Nanobody variants against cytosine deaminase

A phenylalanine on a helix near the N terminus of cytosine deaminase was the most distinctive residue of this site, with nonpolar side chains from the nanobody's framework and CDR3 gathered around it. Every structure and outcome here was computed, and none was confirmed by experiment.

Target sequence: MAILSDMDAFGVRVAYQQAKKSYDEGGIPIGSCIVHTTSRGVEVLGQGHNSRVQKSSATLHGEISALEDAGRLKAEVYRGATIYTTLSPCIMCTGAILLYKIPRVVIAENRNFVGGEELLRKNGVEVVVLDDDQCKELMGRFIKERPNIWYEDIGENVPNA

Starting nanobody: QLQLQESGPGLVKPSETLSLTCTVSGGSISTDDIIWGWIRQPPGKGLEWIGHIFNGEDIDYEPSLENRVTISVDTSKNQFSLKLSSVTAADTAVYYCARLDTSTFRLHRGQGTLVTVSS

The two are predicted to dock like this:
């Protein structure tokens, strides 16, 4: 288990709060935040959660919601950013990370789902996977409770039991 | 200005309850959009999240500790507390309280206090 910086230890907690907010609303509990280091310190550029259920959205995964919250930014801002997300980013979100050349992604867990981590690494993105128990438990609980909603979110059908 | 100070016994016997208090000065524990958390670092290991309070109401615990941990807040004293029951040697660690502003990502952490579980 890697020793986390203070920044990473708490960035995942911010993403988790978004995931929990989504869960409490009946939505998919995947949360993200985007953090930028400036000469004045570190600041949150944006944060959000998967809003498939809440907004009837095909595209608002946690990472995309955080990007929408951050708004319209210049390219150099993204290049100084880290994105914290509670679950391995799907191929759509991976594409967004690559498009804006966000250099670092911290993933709380990839036990419930593995997305585009290899593609991110091949394109020079630093990928950290924390294996965070709180995030694993929350997402695992949702998948057991609402498997149809989860599989729908990744474009699949629930496997036959 | 904003400061967090851990207090509590540094030595706890096995099977007893570890009890720590975090005193907040230079700011209010009732501030919105703040995570108030407890973390620890066992010897030779990385940081472990124990639990936190968000917005004074939402309390979440590390699942492996959930049955042994209680985090509480006392707004009149501007304090929040950690109790960890049925301790073993595996609970020996440096314990930190922390404040994270989720809107600015500003982190304040106490100096930490070593708690040793030993007979």
């Amino acid at each position: 288990m890697a020793i986390l910086s203070d920044m990473d230890a708490f960035g995942v907690r911010v993403a988790y709060q978004q995931a929990k907010k989504s869960y409490d609303e009946g939505g998919i509990p995947i949360g993200s935040c985007i953090v930028h280091t400036t000469s004045r310190g570190v600041e949150v550029l944006g944060q959000g959660h998967n809003s498939r259920v809440q907004k009837s959205s095909a595209t608002l995964h946690g990472e995309i919601s955080a990007l929408e919250d951050a708004g319209r930014l210049k390219a150099e801002v993204y290049r100084g950013a880290t994105i914290y997300t509670t679950l391995s980013p799907c191929i759509m979100c991976t594409g967004a990370i690559l498009l804006y050349k966000i250099p670092r992604v911290v993933i709380a867990e990839n036990r419930n789902f593995v997305g585009g981590e290899e593609l991110l690494r091949k394109n020079g993105v630093e990928v950290v996977v924390l294996d965070d128990d709180q995030c694993k438990e929350l997402m695992g609980r949702f998948i057991k409770e609402r498997p149809n909603i989860w599989y729908e979110d990744i474009g699949e059908n629930v496997p036959n039991a | 200005q904003l400061q967090l100070q851990e207090s509590g016994p540094g030595l706890v016997k096995p099977s007893e309850t570890l009890s720590l208090t975090c005193t907040v000065s230079g700011g209010s524990i009732s501030t919105d959009d703040i995570i108030w958390g407890w973390i620890r670092q066992p010897p030779g290991k990385g940081l472990e999240w124990i639990g936190h309070i968000f917005n004074g109401e939402d309390i979440d615990y590390e699942p492996s500790l959930e049955n042994r941990v209680t985090i509480s807040v006392d707004t009149s004293k501007n304090q929040f507390s950690l109790k960890l029951s049925s301790v073993t040697a595996a609970d020996t660690a440096v314990y930190y309280c922390a404040r994270l502003d989720t809107s600015t990502f500003r982190l304040h952490r106490g100096q930490g206090t070593l708690v040793t579980v030993s007979s």

Numbering ran sequentially along each chain, with no antibody scheme applied. In the starting model, that phenylalanine, target Phe10, met binder Ile39, Ala98, Leu100, Phe105 and Leu107. Farther along the helix, target Arg13, Tyr16, Gln17 and Lys20 presented a more polar surface to CDR1 and CDR2. Binder Arg109 formed a salt bridge with target Asp6, and binder Pro63 rested on target Asp133 and Gln134. Each variant carried one swap in the running best, initially the starting nanobody.

The Leu107Lys variant was predicted to be a weaker binder than the running best. Leu107, in CDR3, had rested against target Phe10, and with lysine there the nanobody could not be placed with confidence. A charged group was probably a poor substitute for hydrocarbon beside that ring.

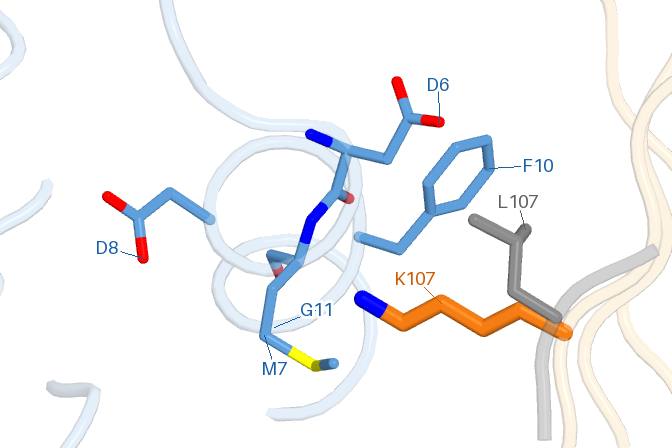
Leu107Lys laid onto the earlier design's pose near target Asp6, Met7 and Phe10, with the old side chain gray, the new one orange and target residues blue. Here and below, any dashes link polar atoms that lie close in one sampled model; the text counts only contacts that most of the models share.

Phe105Met was evaluated next and was modelled to bind about as strongly as the running best, so it was not kept. In CDR3, Phe105 had spanned target Met7, Phe10, Gly11 and Val14 on the helix and Val35, Val42 and Val44 on the strands. Methionine retained only Val44 from that set. It was flexible and still nonpolar, but the contacts did not explain why the loss cost so little.

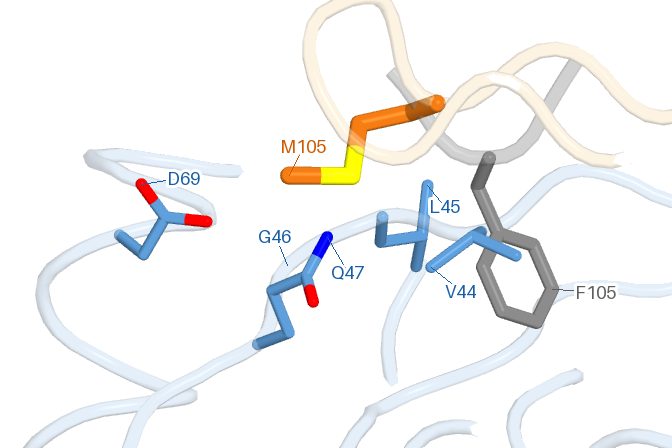
Phe105Met, with the old binder laid onto the new pose, near target Val44, Leu45, Gln47 and Asp69.

Benchmarked against the running best, the Thr104Arg variant ranked lower for predicted binding. This CDR3 threonine had only grazed target Val42, Glu43 and Val44, and arginine left no reliable model of the complex. The nearby glutamate might have seemed a natural partner, but no benefit appeared, and such light contacts left the cause unclear.

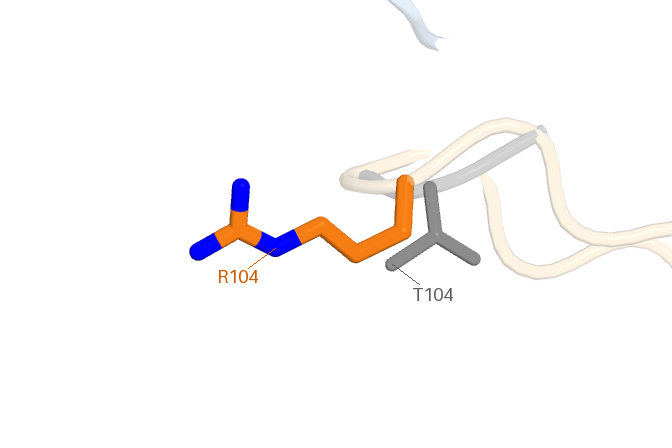
Thr104Arg, with no target residue close enough to be drawn.

With His52Trp in place, the nanobody was expected to bind the target worse. His52, in CDR2, had lain against target Tyr16 and hydrogen bonded to Gln17, whereas the variant's position was uncertain. The larger indole may have been unable to fit while preserving that bond.

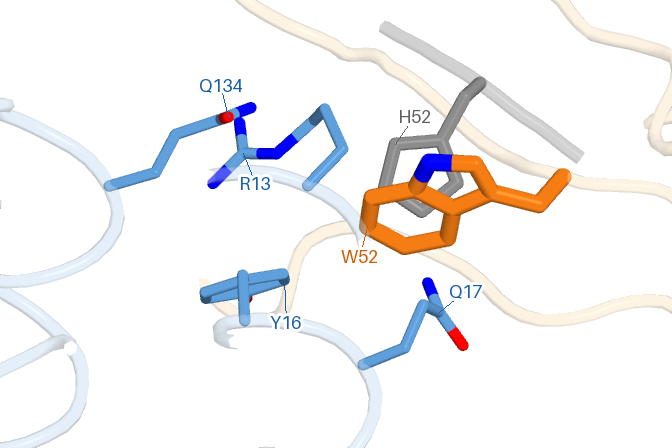
His52Trp among target Arg13, Tyr16, Gln17 and Gln134.

The Phe105Tyr variant was computed to be a weaker binder than the running best. Phenylalanine's broad contact with the target's helix and strands gave way to an unresolved interface. Tyrosine added only a hydroxyl, suggesting that a polar tip on a rigid ring suited this valine-rich patch poorly.

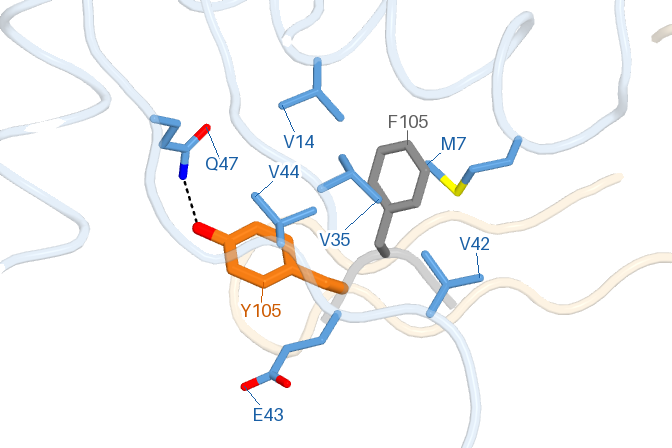
Phe105Tyr near target Met7, Val14, Val35, Val42 and Val44.

On evaluation, Leu107Phe was predicted to bind about as strongly as the running best. The new ring leaned on target Phe10 just as leucine had. The position apparently accepted a larger nonpolar group without rewarding it, and leucine stayed.

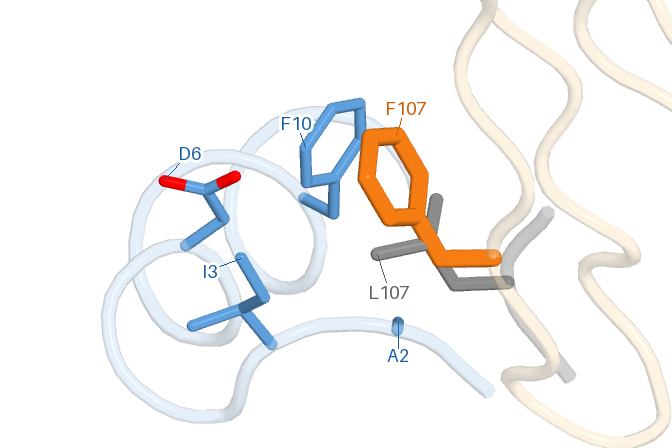
Leu107Phe beside target Ala2, Ile3, Asp6 and Phe10.

Against the running best, the Phe54Thr variant ranked lower for modelled binding. The CDR2 phenylalanine had covered part of target Gln17, and no dependable arrangement emerged with threonine. A short polar side chain probably could not replace the broad face that the ring offered the glutamine.

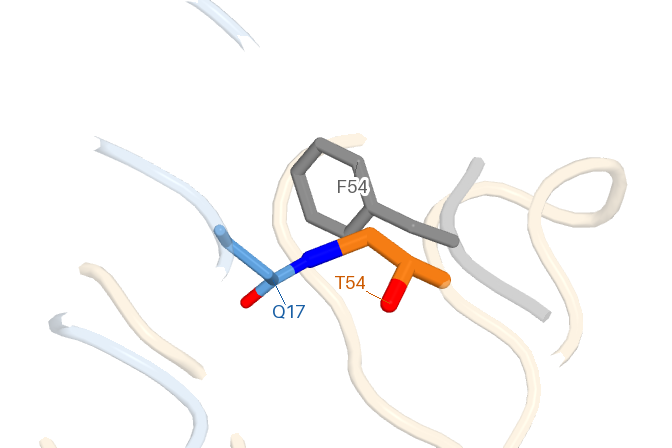
Phe54Thr next to target Gln17.

With Asp60Ser in place, the nanobody was predicted to bind the target far better. Asp60, in CDR2, had touched target Tyr16 and Lys20, hydrogen bonding to the first and forming a salt bridge with the second. Serine kept only the packing against Tyr16, but binder Asp58 took over the bridge to Lys20, and framework Trp49 gained contact with target Phe10. Removing one of two nearby carboxylates may have eased charge crowding and let the interface settle. This variant became the running best.

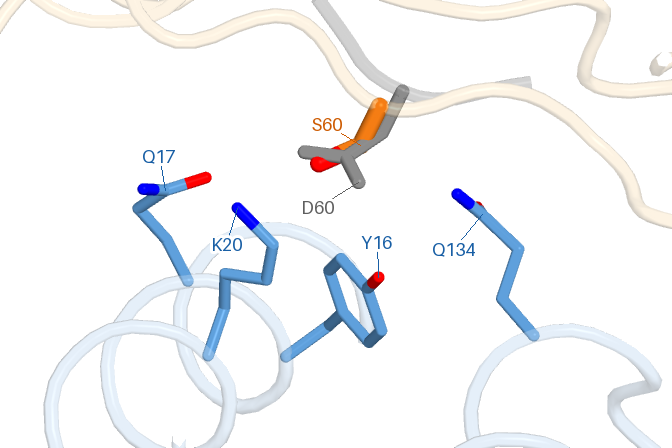
Asp60Ser with target Tyr16, Gln17, Lys20 and Gln134.

The Phe105Leu variant was modelled as a far weaker binder than the new running best. Phenylalanine had still reached from target Met7 across to Val44, while leucine yielded no trustworthy placement. Being nonpolar seemed insufficient here. Leucine may have lacked both the ring's reach and the flexibility of the methionine tolerated earlier.

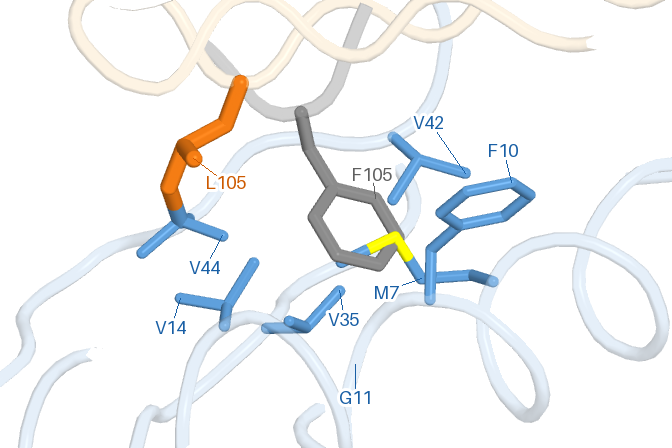
Phe105Leu among target Met7, Phe10, Val14, Val35, Val42 and Val44.

Thr102Val, once evaluated, was expected to bind far more weakly than the running best. Thr102, in CDR3, had touched target Val14 and made a backbone hydrogen bond to Gln47. Valine held Val14 but lost that bond, and binder Ser60 lost its contact with target Tyr16. Since the two side chains were similar in shape, the hydroxyl may have helped hold the loop in position for the backbone bond.

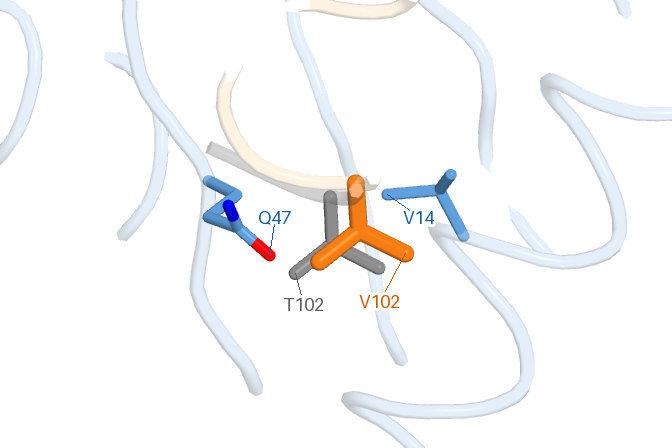
Thr102Val beside target Val14 and Gln47.

Benchmarked again, now against the running best carrying Ser60, Thr104Arg ranked far lower for predicted binding. Threonine had again only brushed target Val42, Glu43 and Val44, and the arginine complex was again uncertain. Losses in both backgrounds hinted that the loop accommodated a long, charged side chain poorly.

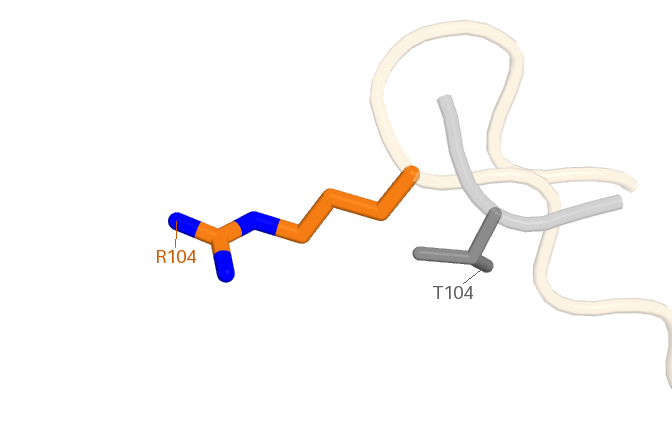
Thr104Arg, shown without target residues because none lay near enough.

With Asp58Gln in place, the nanobody was computed to bind the target worse. This CDR2 aspartate had paired with target Lys20 while sitting near the like charge of Asp24. Glutamine made only glancing contact with target Gln17 and Asp24. The salt bridge was apparently worth more than any relief from repulsion.

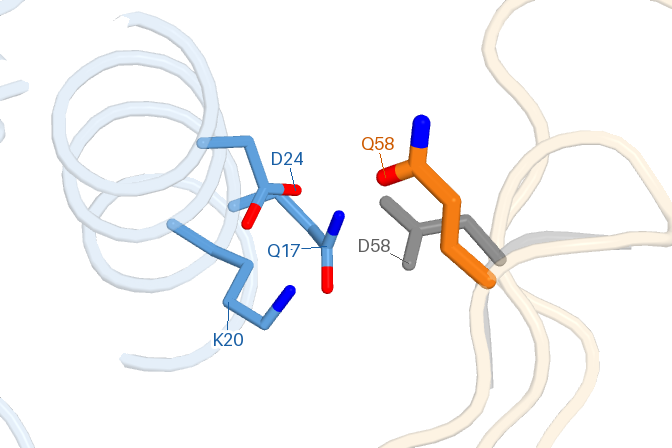
Asp58Gln near target Gln17, Lys20 and Asp24.

The Ser103Gln variant was predicted to be a stronger binder than the running best. At this CDR3 position, both serine and glutamine merely skimmed target Val44 and Gln47, so the contacts did not account for the gain. The swap was carried forward alongside Asp60Ser.

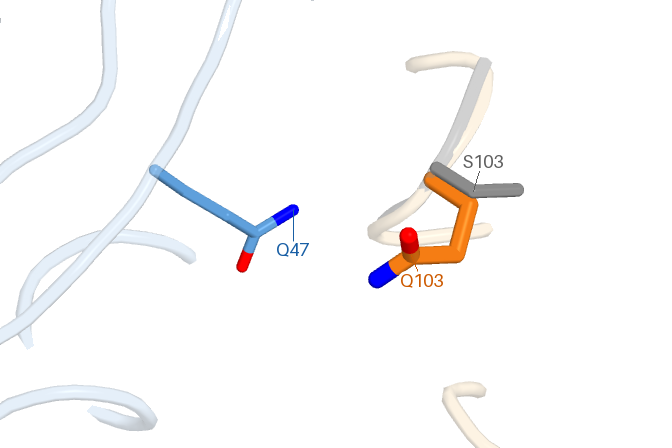
Ser103Gln next to target Gln47.

Ser60Tyr was evaluated and modelled to bind far more weakly than the running best. Tyrosine reached target Lys20 as well as Tyr16, and new contacts joined binder Ile35, Trp49 and Leu107 to target Phe10, Gln134 and Asp6, respectively. However, binder Asp58 lost its salt bridge to Lys20, binder Trp49 left Phe10, and binder His52 came off Tyr16. The bulky ring seemed to shift the interface, displacing contacts more valuable than those it added.

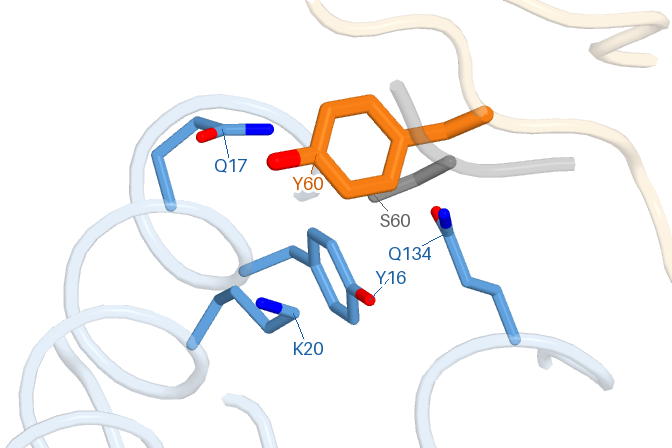
Ser60Tyr with target Tyr16, Gln17, Lys20 and Gln134.

Compared with the running best, the Phe105Val variant ranked far lower for computed binding. Where phenylalanine had filled the nonpolar patch between the target's helix and strands, valine gave no credible bound structure. As with leucine, a shorter, branched side chain probably could not span the space.

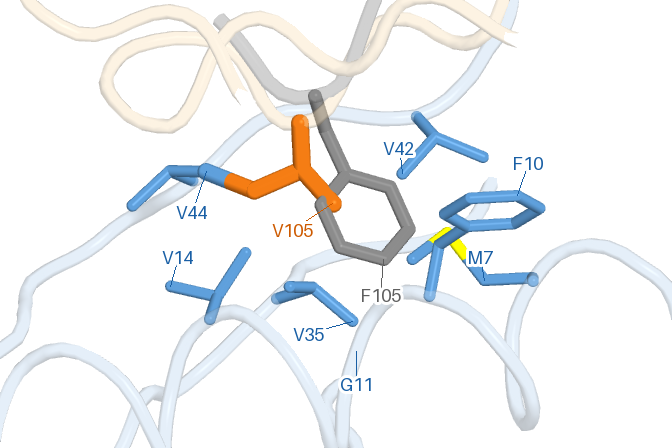
Phe105Val among target Met7, Phe10, Val14, Val35, Val42 and Val44.

With Ile35Thr in place, the nanobody was expected to bind the target far worse. Ile35, in CDR1, had pressed against target Arg13 and Gln17, and the variant could not be positioned reliably. Both target residues had hydrocarbon stems beneath their polar ends, which isoleucine probably covered better than the smaller, more polar threonine.

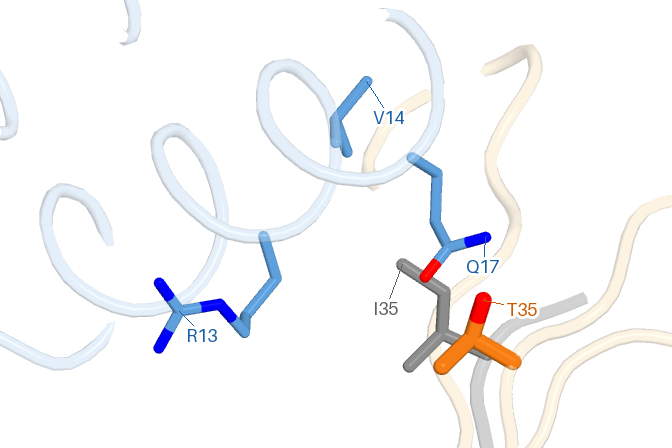
Ile35Thr laid onto the earlier design's pose, near target Arg13, Val14 and Gln17.

The Thr102Ile variant was predicted to be a far weaker binder than the running best. The model was too uncertain to show what became of threonine's contact with target Val14 or its backbone bond to Gln47. Together with the valine result, this suggested that extra hydrocarbon could not stand in for the hydroxyl.

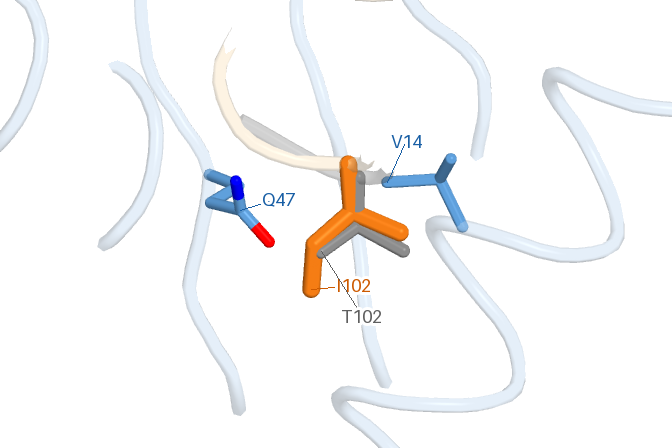
Thr102Ile beside target Val14 and Gln47.

On evaluation, Leu107Ile was modelled to bind more strongly than the running best, and it was kept. Both isomers sat against target Phe10. Branching closer to the backbone may have improved the fit or steadied the end of CDR3, although the unchanged contact did not establish either explanation.

The overall best design was Asp60Ser + Ser103Gln + Leu107Ile, as the last accepted swap joined the earlier two.

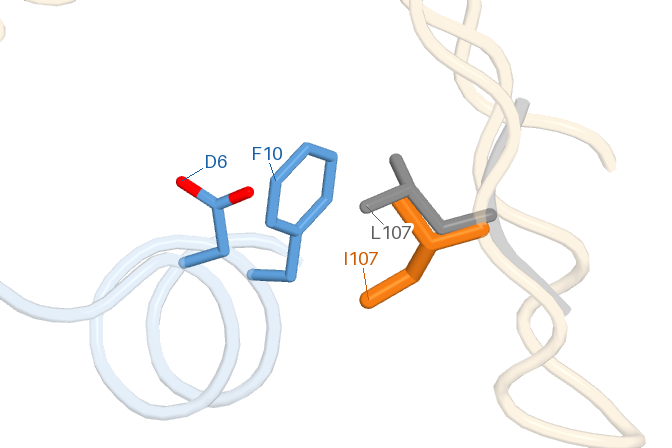
Leu107Ile beside target Asp6 and Phe10.

The final nanobody, which ranked far above the start for predicted binding and had a confidently modelled interface, was: QLQLQESGPGLVKPSETLSLTCTVSGGSISTDDIIWGWIRQPPGKGLEWIGHIFNGEDISYEPSLENRVTISVDTSKNQFSLKLSSVTAADTAVYYCARLDTQTFRIHRGQGTLVTVSS

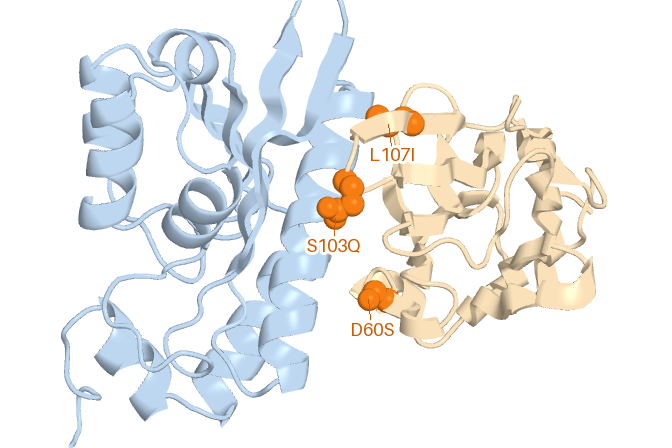
The whole final complex, with the target pale blue, the binder pale orange and the side chains from Asp60Ser + Ser103Gln + Leu107Ile as orange spheres.

The predictions favored nonpolar cover over target Phe10, supplied by binder Trp49, Ala98, Leu100, Phe105 and Ile107. Binder position 105 did well with phenylalanine, matched only by methionine in the starting background. At 107, isoleucine outranked leucine, which phenylalanine had only equalled. Elsewhere in CDR3, the predictions favored Thr102 with its backbone bond to target Gln47, along with Gln103 and Thr104, whose light contacts did not explain their value.

On the polar stretch of the helix, the predictions favored binder Ile35 against target Arg13, binder His52 and Phe54 at target Gln17, and an acidic residue at 58 paired with target Lys20, with a small, neutral serine nearby at 60. They disfavored aspartate or tyrosine at binder position 60, loss of the charge at 58, threonine at 35 or 54, and tryptophan at 52. In CDR3, the swaps to avoid were nonpolar replacements for Thr102, long positive side chains at 104 or 107, and branched aliphatic side chains or a hydroxyl-bearing ring at 105.